# Mutating a minibinder against an NTF2 family protein

The target is a nuclear transport factor 2 family protein from Alphaproteobacteria. Its binding site runs from a glycine-rich loop along a short strand and onto a helix, with a neighboring patch carrying an arginine and a tryptophan. All structures and binding effects here come from computation, and none has been measured.

Target sequence: MSTAYAELAQAMDLYFDGFYTGDVDTLKKVFHPDCHLISGTGGSLANDPMEAVYARVRGRAKPSEVGQRRYDHILSIDLAGPETALVTCRIGLEPRLYTDYLNFVKLDGQWRIVSKVYTWVPVAEAAGAHPVTTAQAAE

Starting binder, 86 residues: SREELERILERARELLRDEGDVRDEVAELLKEAAEVLSAMGYPQAAEFEDDYQAVVNYDGDEENDRKVLRAFLQRLIHFLEHVLSS

This is the structural model for those sequences.
Amino acid sequence: MSTAYAELAQAMDLYFDGFYTGDVDTLKKVFHPDCHLISGTGGSLANDPMEAVYARVRGRAKPSEVGQRRYDHILSIDLAGPETALVTCRIGLEPRLYTDYLNFVKLDGQWRIVSKVYTWVPVAEAAGAHPVTTAQAAE
Amino acid sequence: SREELERILERARELLRDEGDVRDEVAELLKEAAEVLSAMGYPQAAEFEDDYQAVVNYDGDEENDRKVLRAFLQRLIHFLEHVLSS
Repeated sequence: MSTAYAELAQAMDLYFDGFYTGDVDTLKKVFHPDCHLISGTGGSLANDPMEAVYARVRGRAKPSEVGQRRYDHILSIDLAGPETALVTCRIGLEPRLYTDYLNFVKLDGQWRIVSKVYTWVPVAEAAGAHPVTTAQAAE
Repeated sequence: SREELERILERARELLRDEGDVRDEVAELLKEAAEVLSAMGYPQAAEFEDDYQAVVNYDGDEENDRKVLRAFLQRLIHFLEHVLSS
């Protein structure tokens, strides 16, 4: 029997792989259709229904086809109850590195994202002007 | 220029109110917004270029098309209102 943490980690594999491969059908397995992606980065509101998110995914070059570096990892999984969780993560879609707050609910045995609030920085700023090849780089 | 952004903002509001098929008009406006914002040094220009590409490459049904166009217009409006209020 899988734990809720293991189930959420598997849902996050769909999330990371779906964006990396540009596969809307994979993303639909983890996003609830009523989810919105919301951000205030730069001082103005972005508030996207899933249809707009999927249109962008279909319309852009797939990260996997251009060999884009993956930055993906889970920062935390916080279970509030058997059907409610917050997952925080990093995901890279160059030139941007995102930090996501993903609100999950479990519906009909499936974990679904119902709200995503995020921020981003340019990948170059996250890595600095010089890559982590210097003695000043921290792990 | 600021004057160009004000015209784009008014046009976006007009298109948001238009109940007809405005796909081509929205695509043209997003492209223009990206060009003007890029010339003014706003890195967010890339976001509107991406939205332009999403509109011209979108192969969804008519109901989803209107929802996508509205979302893109609203994002442009929010950003231009922010820029012009500073």

The binder meets the site mainly through helices 3 and 4. Each mutant is made from the best design so far, the parent, and compared with it.

## A46D and H78R

When you put A46D and H78R into the binder, predicted affinity rises sharply. In helix 3, A46 had no steady contact, whereas D46 grazes the target's P95 and R96, plausibly a welcoming spot for an acid. In helix 4, R78 still leans on target L45 but lacks the histidine's hydrogen bond to its backbone. Binder E47 also settles against target W120. The credit can't be divided, and both mutations enter the parent.

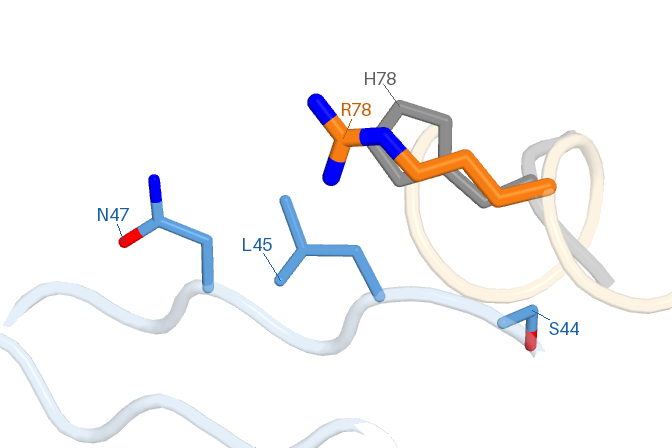
H78R beside target S44, L45 and N47, with the old side chain gray, the new one orange and target residues blue. In every panel, a dashed line is a polar contact in that particular model; the description keeps to bonds found in a majority of the models.

## D50N and A54D

Looking at D50N and A54D, the predicted binding verdict is strongly unfavorable, and the model cannot place the binder reliably. D50 had a salt bridge to target R96, which neutral asparagine cannot form. A54 sat against target A55 and R56, where aspartate may be too large or too polar. The parent stays.

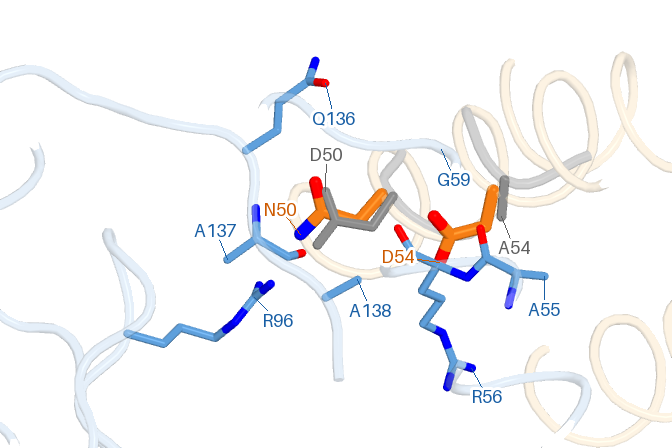
A54D and D50N laid onto the parent's pose, near target A55, R56, G59 and R96.

## A71Q and R78F

What the A71Q and R78F mutant does to predicted binding is reduce it drastically, leaving no trustworthy pose. In the parent, A71 rests on target P49 and R78 on target L45. Glutamine may crowd the proline, or a rigid ring may suit position 78 poorly. Neither is kept.

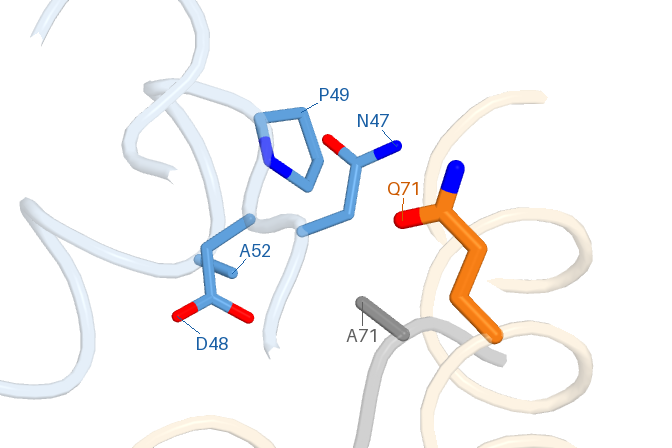
A71Q with target N47, D48, P49 and A52.

## N64Y

For N64Y, the model expects binding to hold. The helix 4 asparagine only brushed target E51, while tyrosine lies against both E51 and A55. The position seems to have room for a ring, but more contact brings no clear gain, so N64 stays.

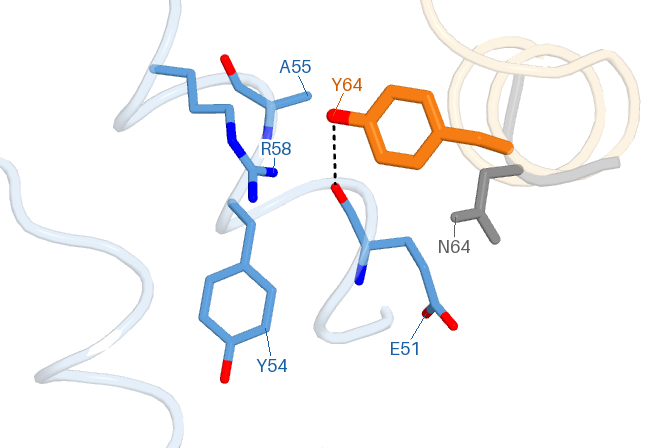
N64Y with target E51, Y54, A55 and R58.

## R78Q

With R78Q in the binder, predicted affinity falls. Arginine's long side chain lay along target L45, whereas glutamine only skims S44 and L45, suggesting that reach matters here. Helix 3 changes partners too: binder D46 and E47 take over target R96 from D50, and E47 stops pressing on target W120. R78 is retained.

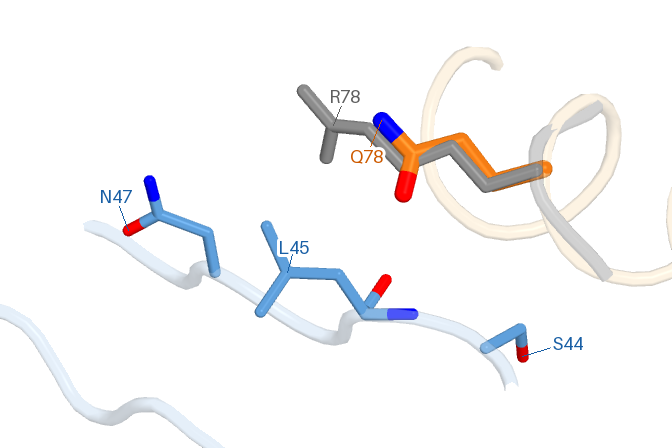
R78Q with target S44, L45 and N47.

## E47Y, E49G and N57G

For E47Y, E49G and N57G together, the computed verdict is unfavorable. Y47 keeps the glutamate's hydrogen bond and packing with target W120 and adds contact with R96, whose salt bridge passes from binder D50 to D46. G57 loses the asparagine's hold on target G59, including a backbone hydrogen bond. Position 49 has no steady contact either way, though two new glycines could loosen helix 3. The set is dropped.

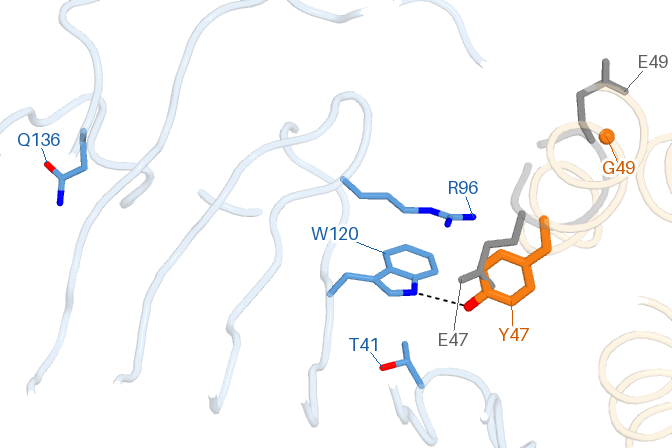
E47Y and E49G with target T41, R96, W120 and Q136.

## P43L, E49L and R78I

The P43L, E49L and R78I mutant reduces predicted binding. Position 43 trades a faint touch on target W120 for faint ones on R96 and P122, and L49 finds no partner. Short, branched I78 only grazes target S44 and L45, and the helix 3 acids rearrange as they did with R78Q. That resemblance hints at position 78 without isolating it. The parent stands.

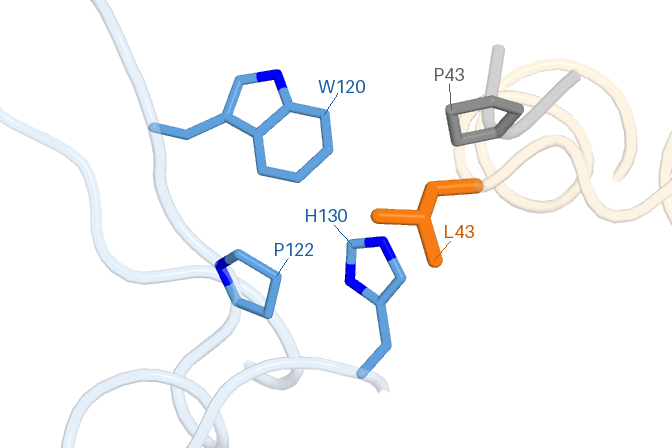
P43L with target W120, P122 and H130.

## E47Y, V68I and A71W

For E47Y, V68I and A71W, the model expects binding to fall steeply and finds no convincing complex. An earlier mutant still docked with Y47, so suspicion falls on helix 4. There V68 nestled among target E51, A52 and A55, and A71 against P49. Enlarging both probably overfills a close fit, and nothing is carried forward.

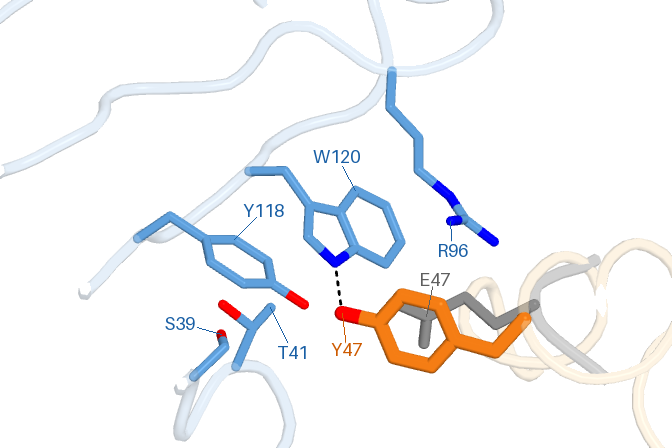
E47Y with target S39, T41, R96, Y118 and W120.

## Q53L, R78L and H82Q

Put Q53L, R78L and H82Q into the binder and predicted affinity falls. L53 is as marginal at target G59 as the glutamine was, and L78 preserves the packing against target L45. Q82 still touches target G43 but loses histidine's contact with S44 and its backbone hydrogen bonds to G42 and G43, a plausible cost. The helix 3 acids rearrange again, and the mutant is set aside.

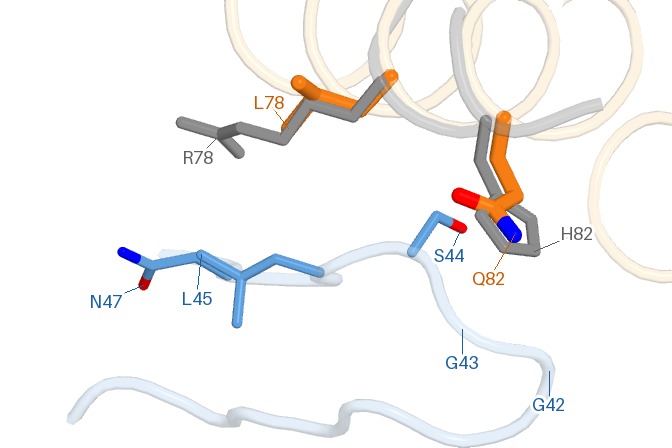
H82Q and R78L along target G42, G43, S44, L45 and N47.

## D46E, E49S and N57Q

Looking at D46E, E49S and N57Q, the predicted verdict is unfavorable. E46 leaves target P95 and R96 for A135, while S49 makes no steady contact. Q57 touches target G59 without the backbone hydrogen bond, so one extra carbon may spoil the geometry. Binder E47 also abandons target W120 and replaces D50 at R96. The parent is unchanged.

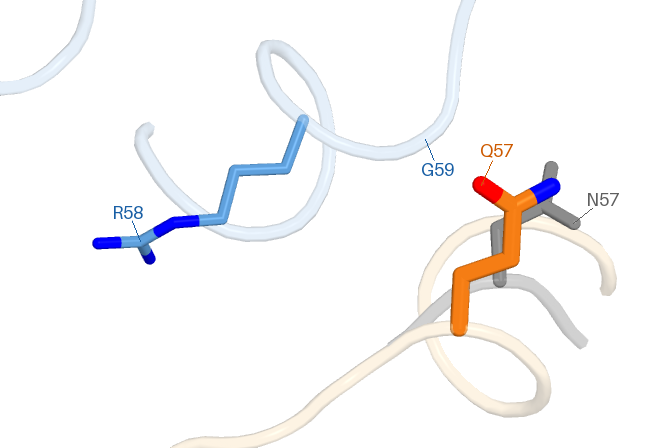
N57Q with target R58 and G59.

## E47Q, E49K and Y58R

What E47Q, E49K and Y58R do to modelled binding is reduce it. Q47 rests against target R96 instead of hydrogen bonding to W120, and binder D50 loses its salt bridge. In the loop after helix 3, R58 gives up tyrosine's contact with target A55. K49 has no partner, but the added positive charge may sit poorly facing an arginine-bearing site. None is kept.

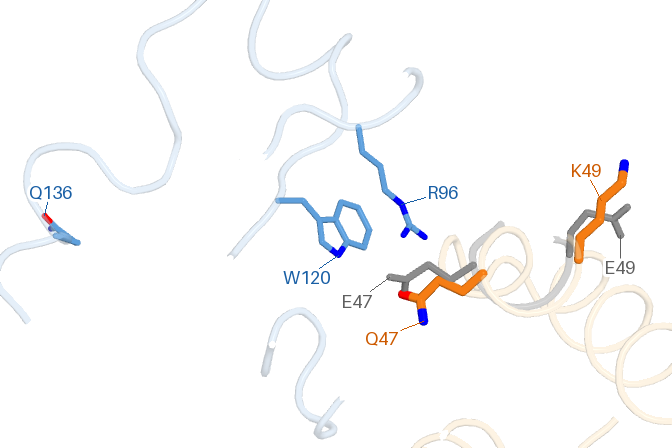
E47Q and E49K with target R96, W120 and Q136.

## H82S

For H82S, the model expects binding to fall. Histidine hydrogen bonded to the backbone of target G42 and G43 and lay against G43 and S44. Serine seems too short for that job, making only glancing contact. Binder E47 again displaces D50 at target R96. H82 stays.

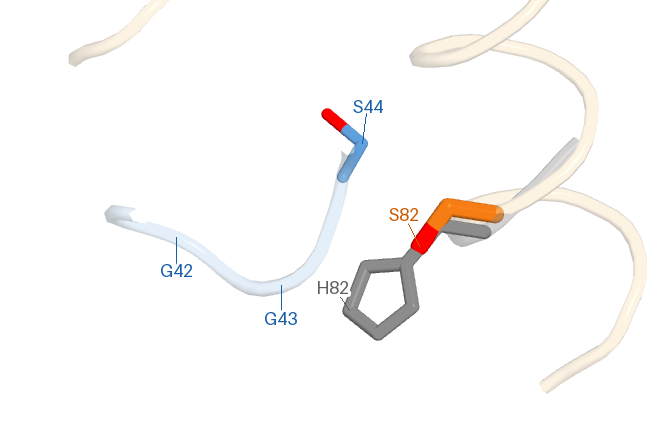
H82S with target G42, G43 and S44.

## E47S, A54L and F72W

When E47S, A54L and F72W go in, predicted affinity plunges and no dependable pose remains. Serine probably cannot reach target W120 as glutamate did. Leucine adds bulk where A54 met target A55 and R56, and tryptophan enlarges the ring that lay on target A52 and R56. This is another lost pose with a larger residue at 54, though never alone. The parent stays.

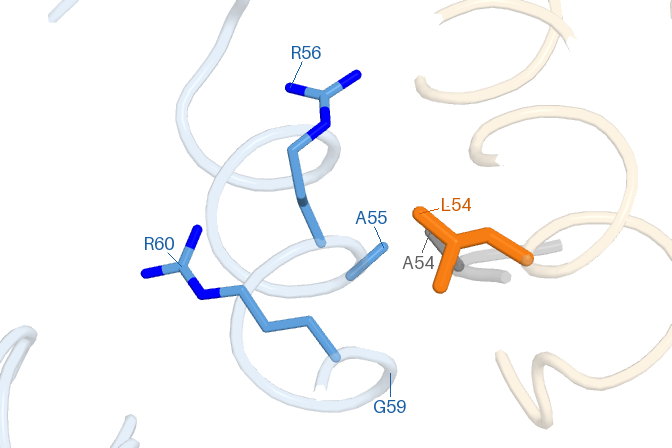
A54L with target A55, R56, G59 and R60.

## D51S and F72W

On D51S and F72W, the computed verdict is neutral. S51 swaps a salt bridge with target R56 for a hydrogen bond, while W72 keeps the phenylalanine's contacts and adds target A55. Binder E47 loses target W120, D46 replaces D50 at target R96, and binder R75 gains a hydrogen bond to the target's S44 backbone. Gains and losses may cancel. Tryptophan evidently can fit at 72, but the pair is not adopted.

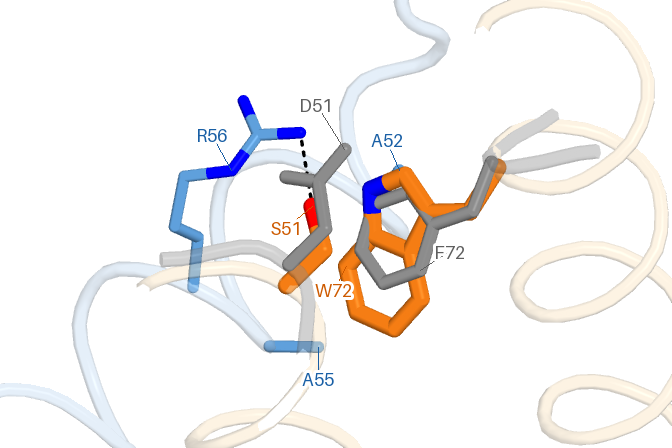
F72W and D51S with target A52, A55 and R56.

## A45G

The A45G mutant improves predicted binding. Neither residue at this helix 3 position has a steady target contact, so the contacts don't explain the gain. Glycine might let the helix adjust near the target's R96 and W120, but that is a guess. G45 joins the parent.

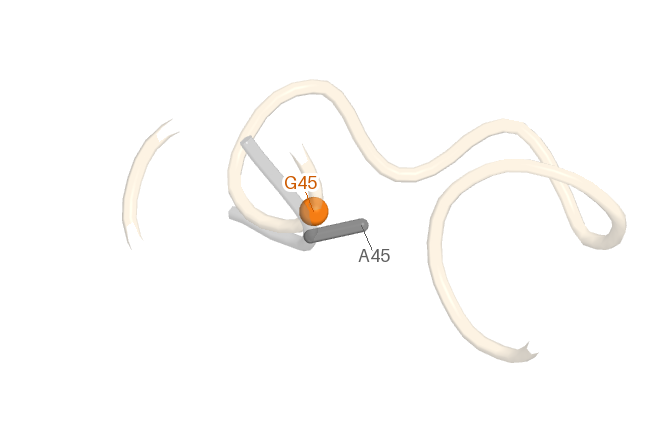
A45G, with no target residue close enough to draw.

## R11E, S38T and D65L

For R11E, S38T and D65L, the model expects binding to rise. They lie in helices 1, 2 and 4, and none has a steady target contact before or after. Binder K67 actually loses its contact with target P49. The benefit may be indirect, through the binder's fold or charge. All three are carried forward.

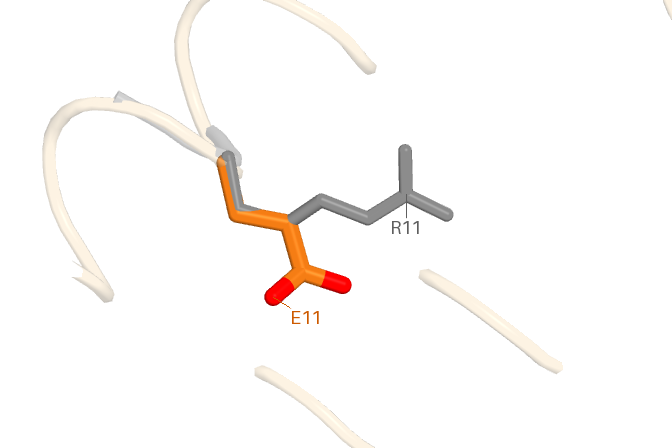
R11E, with no target residue within drawing range.

## Q44E, N57D and F79Y

Add Q44E, N57D and F79Y, and predicted affinity falls sharply. Q44 lay against target W120, but E44 only brushes G42 and R96. Binder P43 and E47 stop packing against that tryptophan too, and E47 takes target R96 from D50. D57 loses the hydrogen bond to the target's G59 backbone, perhaps because aspartate lacks asparagine's donor group. Position 79 stays marginal near target S44. The mutant is discarded.

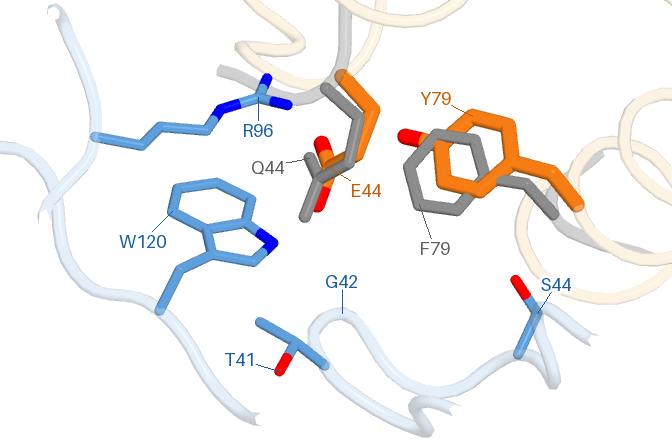
Q44E and F79Y with target T41, G42, S44, R96 and W120.

## D46F and E47W

Looking at D46F and E47W, the predicted verdict is unfavorable. F46 loses aspartate's contact with target P95 and only skims R96. W47 still meets target W120, but without glutamate's hydrogen bond or its contact with R96. Binder P43 and Y58 also slip off target W120 and A55, respectively. Rings seem a poor trade for these two acids, and the parent stands.

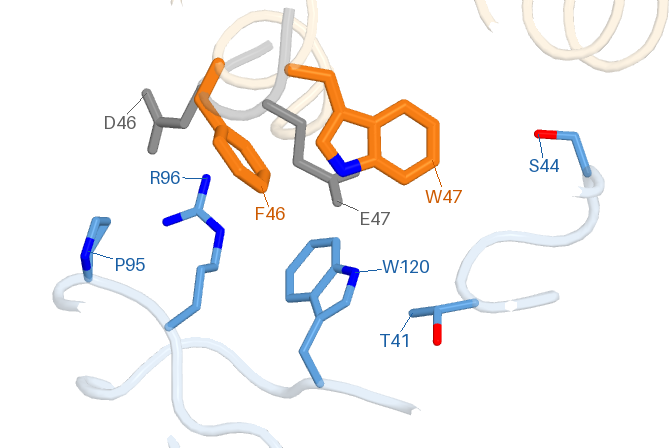
E47W and D46F with target T41, S44, P95, R96 and W120.

## The final design

The best design carries R11E, S38T, A45G, A46D, D65L and H78R. It has a confidently modelled interface and is predicted to bind far better than the start.

Final sequence: SREELERILEEARELLRDEGDVRDEVAELLKEAAEVLTAMGYPQGDEFEDDYQAVVNYDGDEENLRKVLRAFLQRLIRFLEHVLSS

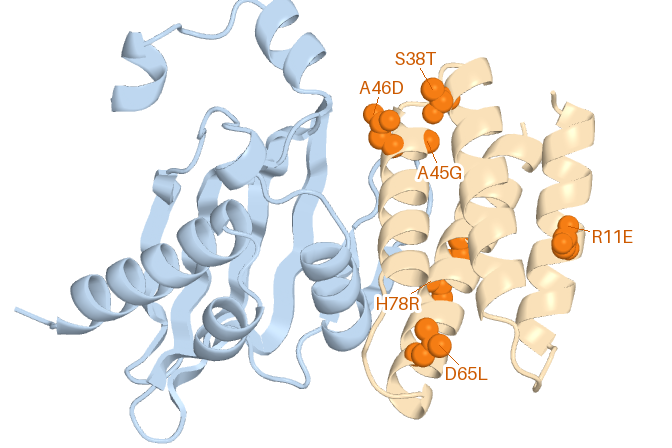
The final complex, with the target pale blue, the binder pale orange and changed side chains as orange spheres.

## What this target wants

The predictions favor an acidic helix 3, with binder D46 against target P95, E47 hydrogen bonding to W120, and D50 pairing with R96. Binder P43 and Q44 help cover that tryptophan. Along the target's helix, they favor asparagine at binder position 57 for the G59 backbone, and a compact core of binder A54, V68 and A71 beside an aromatic at 72. Binder D51 and K67 add salt bridges to target R56 and E51, though the first may be replaceable.

At the glycine-rich loop, the single mutations give the clearest evidence: the predictions prefer long arginine at binder position 78 to glutamine, and histidine at 82 to serine. Avoid shortening these two and, more tentatively, enlarging 54 or 71 or removing acids from 46, 47 and 50, since those were only tried in combination. Extra contact alone need not raise predicted affinity, while positions with no steady contact can still matter.